The target was the adenylate kinase isoenzyme 6 homolog from Arachnida.

Target sequence: MARRGLPNILITGTPGTGKSTLASVVARRSGLDWLNVGQVAKKNDLFDGYDKKYDCAVLDEEELVDELDDKLSQPSGGNLGDYHGCDFFPKRWFDVVFVLRTDNASLYDRLRARGYTGKKLEENVQCEIFQTILDEARESNGNAKVS

Starting binder sequence: MPDIKVIEVDEDPKDGDNLVIEDDEEKGKLKLKAEDRDDDDELIYYQLIIYDSGTWELKSSKNAEEFFNLKEEEQ

Predicted starting complex, target first:
């Protein structure tokens, strides 16, 4: 089976786990093309509505996929994406998914330092406690486990 | 079947990061070394290597000696 010339890699994890920091270092060292998915969404205004409960713009997942699909479907590969979600990405985009984890106290402190408060803070910490991103990555990308 | 490999990377302040970035001056541009645990809670080691030749490889082993030899574990 032919595989991509260079890998497509996703770095994912709860906000506050260091995804963009790691992605920038890896891209610089490897020559992979860094796709900061959050910035792509912001730059292209890929949002549809506002969620007052979480105080955030609502990502238009279909538009984001449409925006990135040409680049991430190329057989040459060589892309390094980072984003705090993964379950709506086509499985065919990535060869390897790294799910960053951090301890709850460090996550709480990092998110507070970024200005997260209220429900936004609580839900992101709960997301990490319950391993939500890890479980979604494993279920979406072929490593699903039932325990 | 196309199998995307999902690797958990746990930040451990006592033992350092579980994802190590190394230069491979002889063979490649970059090695990403990670350790994870499998379904039986046993350590498994990964090495993602991006070569100067413009190719790449993902290796894994449950044996640290095999991990340092850069061979895939054979079954």
């Amino acid at each position: 089976m032919a595989r991509r010339g260079l890998p497509n890699i996703l770095i994912t994890g709860t906000p506050g786990t260091g995804k963009s920091t790691l992605a920038s270092v890896v891209a610089r060292r490897s020559g992979l093309d860094w796709l900061n998915v959050g910035q792509v969404a912001k730059k292209n205004d890929l949002f549809d509505g506002y969620d007052k409960k979480y105080d955030c713009a609502v990502l238009d997942e279909e538009e984001l996929v449409d925006e990135l699909d040409d680049k991430l479907s190329q057989p040459s590969g060589g892309n390094l994406g980072d984003y705090h979600g993964c379950d709506f990405f086509p499985k065919r985009w990535f060869d390897v998914v790294f799910v960053l984890r951090t301890d709850n106290a460090s996550l709480y402190d990092r998110l507070r330092a970024r200005g997260y408060t209220g429900k936004k803070l609580e839900e992101n910490v709960q997301c990490e406690i319950f391993q939500t991103i890890l479980d979604e990555a494993r279920e979406s990308n072929g490593n699903a486990k039932v325990s | 079947m196309p199998d995307i490999k999902v690797i958990e990377v746990d930040e451990d302040p006592k033992d350092g990061d579980n994802l190590v970035i190394e230069d491979d001056e002889e063979k490649g541009k970059l090695k990403l070394k990670a350790e994870d645990r499998d379904d039986d809670d046993e350590l498994i080691y990964y090495q993602l290597i991006i070569y100067d030749s413009g190719t790449w490889e993902l290796k894994s082993s449950k044996n640290a000696e095999e991990f340092f030899n850069l061979k895939e574990e054979e079954q």

All structures and effects on binding described here are a model's predictions, presumably reasonable but not measured.

The first mutant, E11D, L30P and L58I, was predicted to be harmful relative to the starting design, the initial reference. It could not be placed reliably on the target. In the reference, binder Glu11 had formed a salt bridge with target Arg110, which a shorter aspartate might not reach. Binder Leu30 had rested on target Arg29 and Ser30, and proline there may have disrupted its strand. Binder Leu58 had only grazed target Val96.

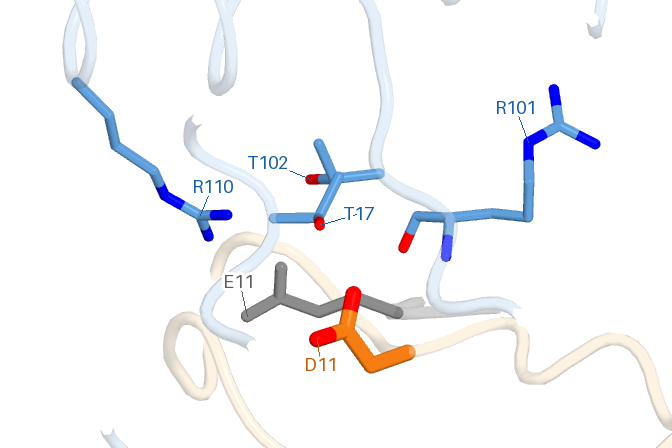
E11D near target Arg101, Thr102 and Arg110, with the old side chain in gray, the new one in orange and target residues in blue. These views use one predicted model apiece and draw its polar contacts as dashes; a bond that most other predictions lack is treated as absent in the text.

Combining E11Q, E22Y and D39E was predicted to be harmless but no improvement, so the reference stayed. Binder Gln11 gave up the links to target Arg110 and Thr102, but kept its backbone pairing with Arg101 and leaned on Leu100. Binder position 22 remained marginal, and position 39 lost touch with target Lys145. The Arg110 salt bridge thus looked dispensable.

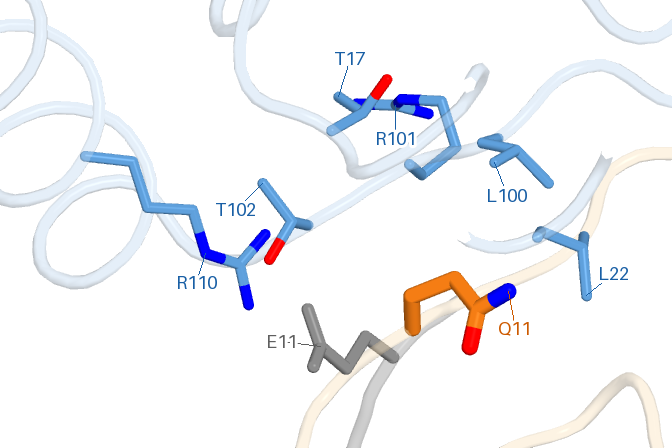
E11Q among target Leu100, Arg101, Thr102 and Arg110.

D10E, D23L and L30E together were predicted to be harmful, leaving no trustworthy complex. Leucine could not preserve binder Asp23's salt bridge with target Arg29, and glutamate put a charge where binder Leu30 had packed against the same helix. Either could have mattered, whereas binder Asp10 had scarcely reached target Arg101.

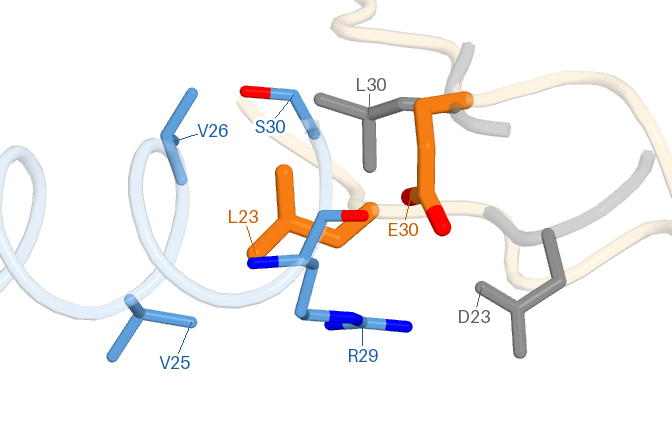
L30E and D23L beside target Val26, Arg29 and Ser30.

A strongly harmful effect was predicted for I7L, E8R, L48S and L58Y. The binding mode became uncertain. Binder Glu8 had bridged target Arg101 and Arg138, so arginine there would presumably be repelled. Binder Ile7 and Leu48 had both covered target Phe98, and serine at 48 would leave much of that hydrophobic surface unfilled.

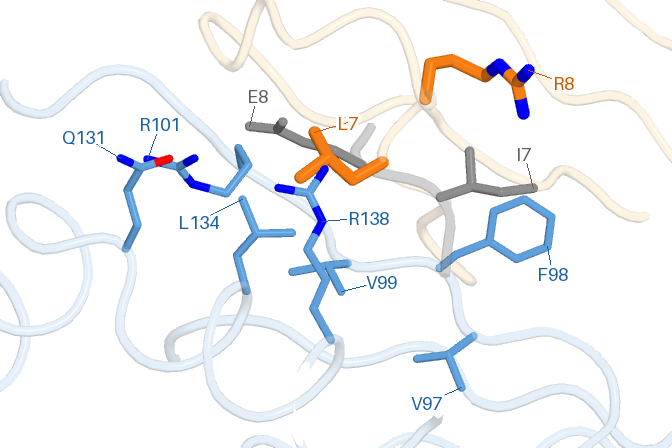
I7L and E8R laid onto the reference pose, near target Phe98, Arg101 and Arg138.

The mutant carrying E8H, D23G, L48I and G54L was predicted to be very harmful. With no dependable pose, only the old contacts offered clues. The binder lost the acids at 8 and 23 that had paired with target arginines. Its Leu48, against target Ile9 and Phe98, changed shape, and a bulky side chain replaced Gly54 near target Gly5 and Leu6.

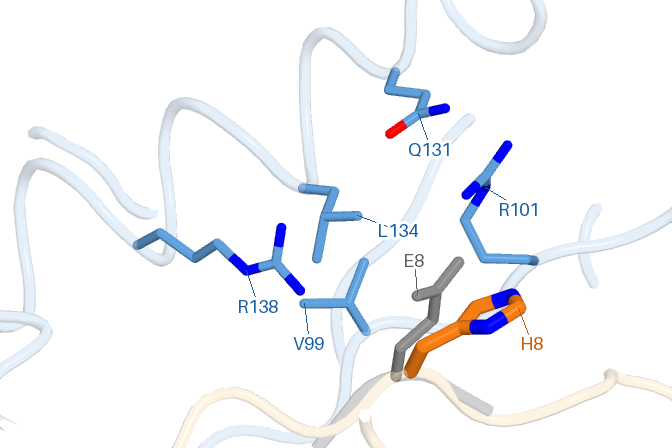
E8H near target Arg101, Leu134 and Arg138.

L48F, I50L, W56H and L58I were predicted to be harmful as a set. The model could not settle on a complex. Binder Trp56 had spread across target Arg3, Leu6, Pro7 and Asp95, an area histidine is probably too small to cover. Binder Ile50, on target Pro7 and Leu32, was reshaped along with Leu48, so the cause could not be singled out.

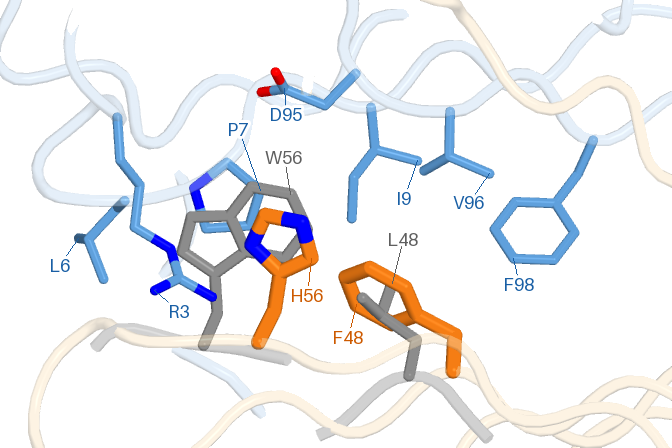
W56H and L48F beside target Arg3, Leu6, Pro7, Ile9 and Phe98.

For V6F, E11M, L32F and L48Q, the prediction was severely harmful. No convincing arrangement emerged. Binder Val6 had fitted against target Ala137, Arg138 and Asn143, and binder Leu32 against target Val26 and Phe98. Aromatic rings may have crowded both sites, while glutamine at binder position 48 brought a polar group to a hydrophobic patch.

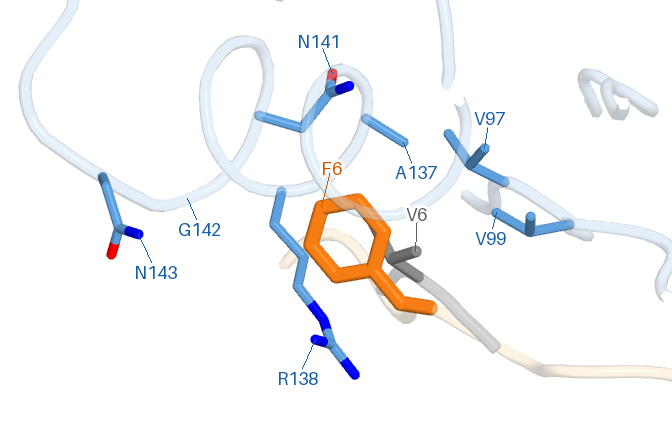
V6F near target Ala137, Arg138 and Asn143.

The pair M1S and I4P was predicted to be very helpful and became the reference. Binder Pro4 kept isoleucine's contacts with target Lys91, Phe94 and Asn141, exchanged Val96 for Asp95, and made a backbone hydrogen bond to Asn143. Next door, binder Asp3 gained a salt bridge with target Lys91. Proline restricts the backbone and may have held this loop in a suitable shape. Binder position 1 had no persistent contact before or after, making I4P the likelier contributor, though it was not tested alone.

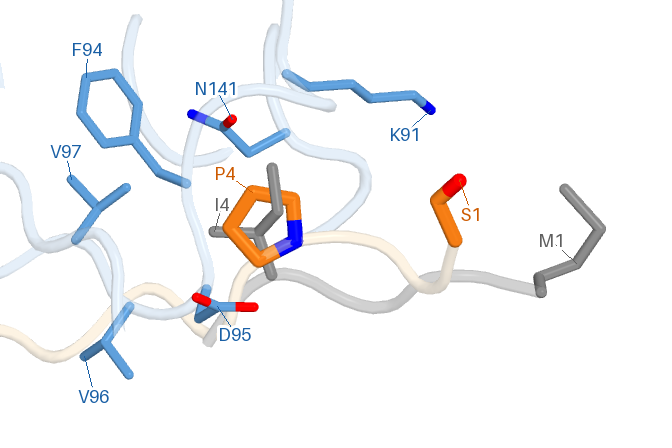
I4P and M1S, with target Lys91, Phe94, Asp95 and Asn141.

D10L, E11Q, D39E and D52Y were jointly predicted to be helpful, and all were carried into the new reference. Binder Gln11 traded its links to target Thr102 and Arg110 for hydrogen bonds to the backbone of Thr17 and Arg101, a role that suits an amide. Binder Leu10 lay against target Arg101 as aspartate had, perhaps better matching its aliphatic stem, while Glu39 and Tyr52 were peripheral. Since E11Q and D39E had already appeared in a neutral mutant, the gain may have depended on the other replacements or on the new background.

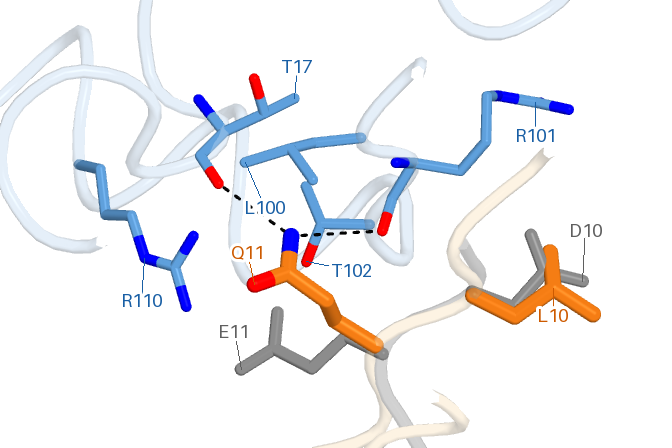
E11Q and D10L near target Thr17, Arg101, Thr102 and Arg110.

The mutant with V6F, P13N, D23N and D38T was predicted to be harmful. Binder Phe6 reached target Val97 but lost valine's contacts with Arg138 and Asn143. Nearby, binder Asp3 parted from target Lys91, and binder Pro4 lost its hydrogen bond to target Asn143. The other replaced residues had been at the fringe, so the larger ring plausibly unsettled the binder's N-terminal segment.

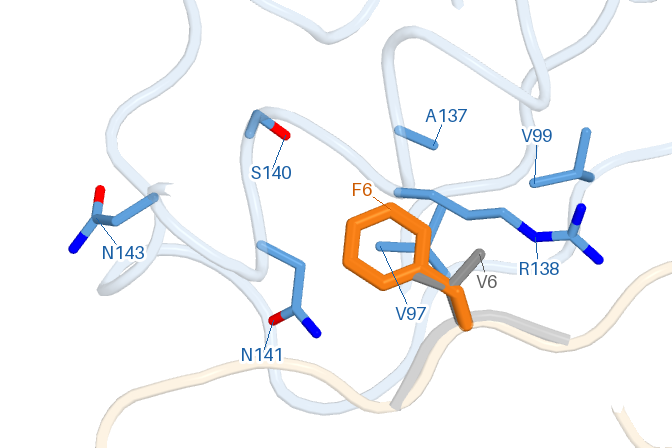
V6F among target Val97, Ala137, Arg138, Asn141 and Asn143.

E8R, L19E and L32K were predicted to be highly harmful in combination. The binder no longer had a well-defined position. Besides reversing its charge opposite target Arg101 and Arg138, the mutant put charged groups where binder Leu19 and Leu32 had covered target Leu22, Val26 and Phe98. Burying them there would probably be costly.

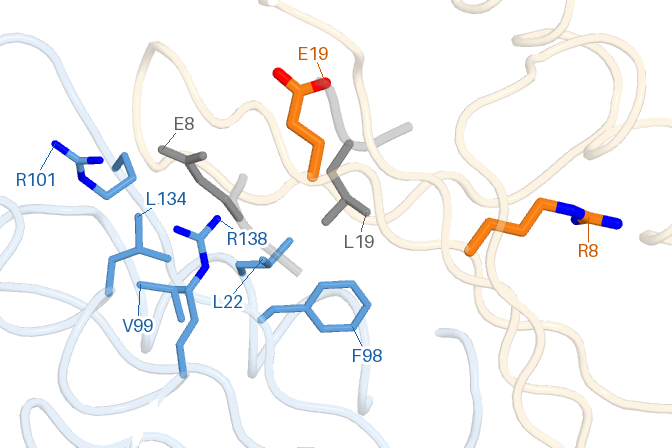
E8R and L19E laid onto the reference pose, near target Leu22, Phe98, Arg101 and Arg138.

K29S, L70P and E73L were predicted to be helpful, and this mutant took over as the reference. None of these binder positions, one in a strand and the others in a helix, made lasting contact with the target before or after. The contacts did not explain the gain.

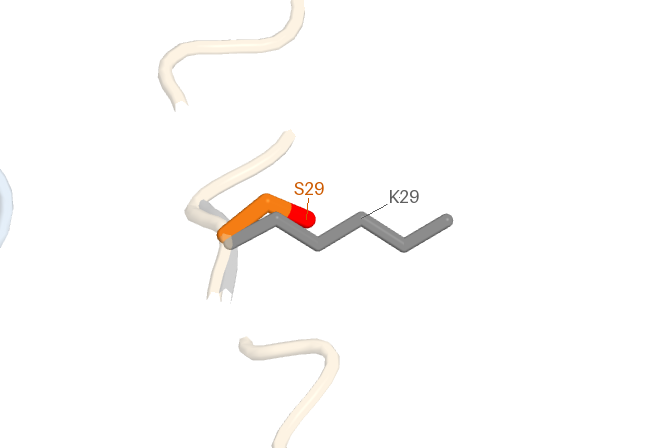
K29S, with no target residue close enough to be drawn.

The prediction for E8L, L19R, D36E and L48M was strongly harmful. The binder moved, and its Leu8 took over the backbone pairing with target Val97 and Val99 that had belonged to binder Ile7. The first strand had evidently slipped by a residue, perhaps because no acid held it at the target arginines. Binder Arg19 lost leucine's contact with target Leu22. Binder Glu36 gained a salt bridge with target Arg138, and binder Met48 added target Pro7 to its contacts, but these did not compensate.

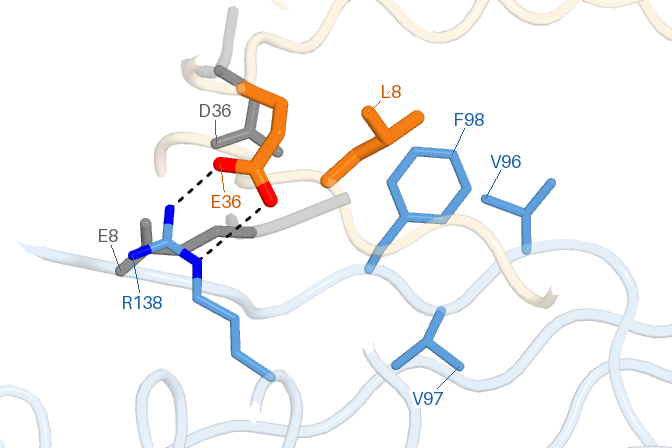
E8L and D36E with the old binder laid onto the new pose, near target Val96, Val97, Phe98 and Arg138.

Introducing I21Y, L30F, D38Q and G54T was predicted to be very harmful. The binder shifted, and none of the new residues held a contact with the target. Binder Ile21 and Leu30 had rested on target Arg29, and binder Asp38 had made a backbone hydrogen bond to target Lys145. Aromatic side chains may have been too bulky to lie against the helix carrying Arg29.

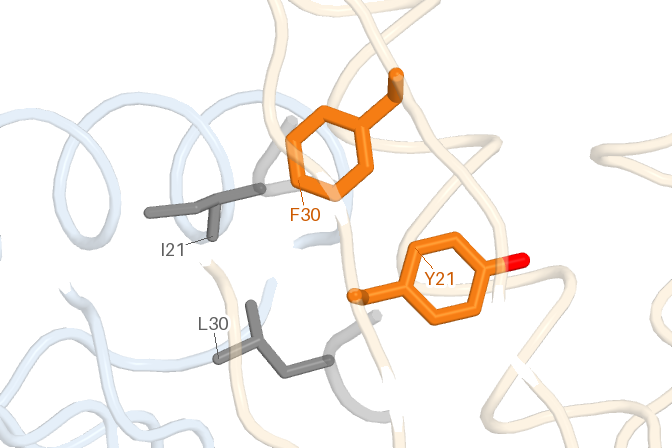
I21Y and L30F with the old binder laid onto the new pose and no target residue close enough to be drawn.

E22R, I50L and L58M proved harmful in the prediction. Binder Leu50 kept target Pro7 and Leu32 but lost Ser30. Binder Met58 sat more firmly on target Val96, and Arg22 stayed peripheral. Isoleucine may suit the strand at 50 better, but these small contact changes did not clearly account for the result.

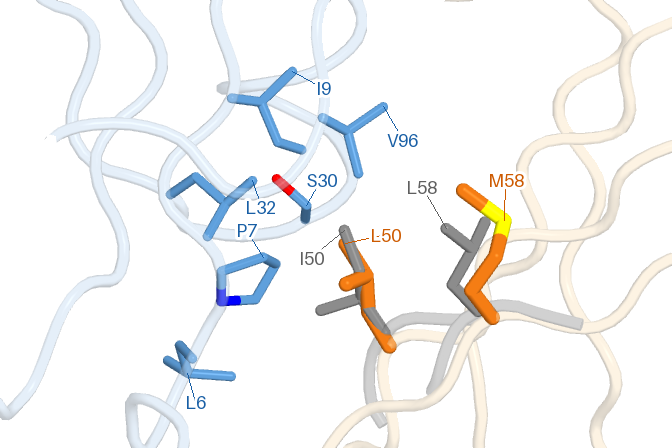
I50L and L58M near target Pro7, Ser30, Leu32 and Val96.

L32K with L58V was predicted to be severely harmful, and no credible pose remained. Binder Leu58 had only brushed target Val96, whereas binder Leu32 had lain on target Val26 and Phe98. A charge on that hydrophobic surface was the likelier cause, although every mutant altering position 58 had also fared poorly.

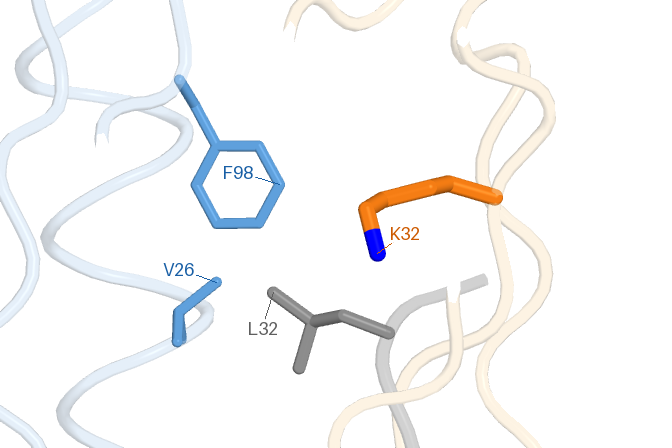
L32K laid onto the reference pose, beside target Val26 and Phe98.

Together, E8I and I50F were predicted to be very harmful. Binder Phe50 kept the same target partners as isoleucine, but the first strand slipped again. Binder Ile8 left target Arg101 and Arg138 to pair with Val97 and Val99, and binder Asp3 lost its salt bridge with target Lys91. The same slip with leucine and isoleucine suggested that Glu8 helped set the strand's register.

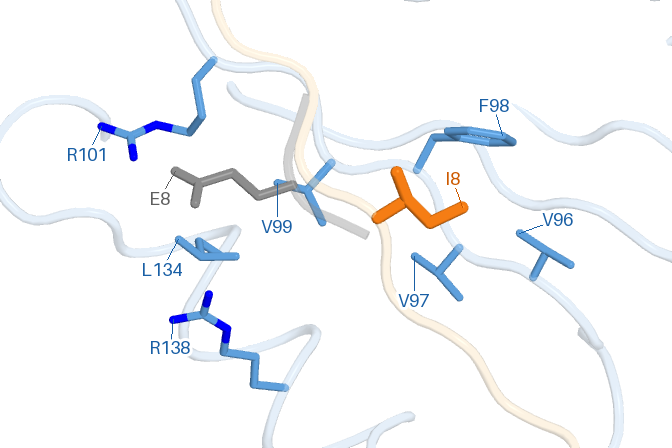
E8I among target Val97, Phe98, Val99, Arg101 and Arg138.

The best design was therefore the reference carrying M1S, I4P, D10L, E11Q, K29S, D39E, D52Y, L70P and E73L. It was predicted to be far better than the start, with a confidently modelled interface.

Final binder sequence: SPDPKVIEVLQDPKDGDNLVIEDDEEKGSLKLKAEDRDEDDELIYYQLIIYYSGTWELKSSKNAEEFFNPKELEQ

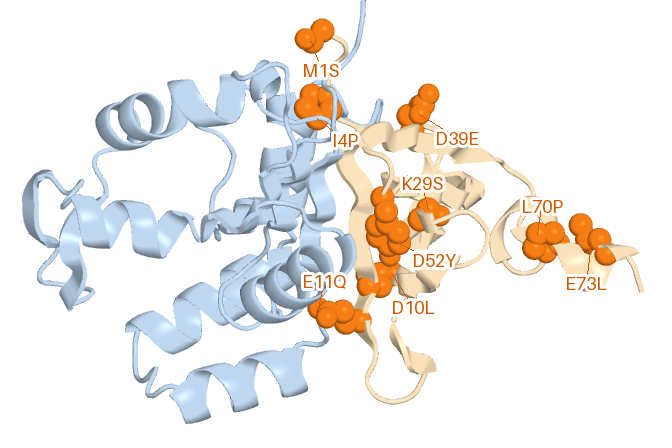
The final complex, with the target in pale blue, the binder in pale orange and side chains that differ from the start as orange spheres.

Overall, the predictions favored a binder strand, Lys5 to Gln11, paired through its backbone with target Asp95 to Arg101. On that strand they favored a compact valine at 6, aliphatic residues at 7 and 9 against target Phe98, and glutamate at 8 between target Arg101 and Arg138. Every mutant lacking that glutamate was predicted to be much worse. Proline at binder position 4 accompanied the largest gain, with Asp3 meeting target Lys91, and position 11 did not need a charge.

Across the rest of the binder's sheet, the predictions favored keeping Leu19, Leu32, Leu48 and Ile50 over the hydrophobic surface formed by target Pro7, Ile9, Leu22, Val26, Leu32 and Phe98. They also favored binder Ile21, Asp23 and Leu30 around target Arg29, and the broad ring of binder Trp56 on the target's N-terminal loop. They disfavored losing the acid at binder position 8, adding charged or polar groups at 19, 32 or 48, and placing aromatic bulk at 6, 21 or 30. Because the replacements always came in groups, these preferences remained inferences, best supported where different mutants agreed.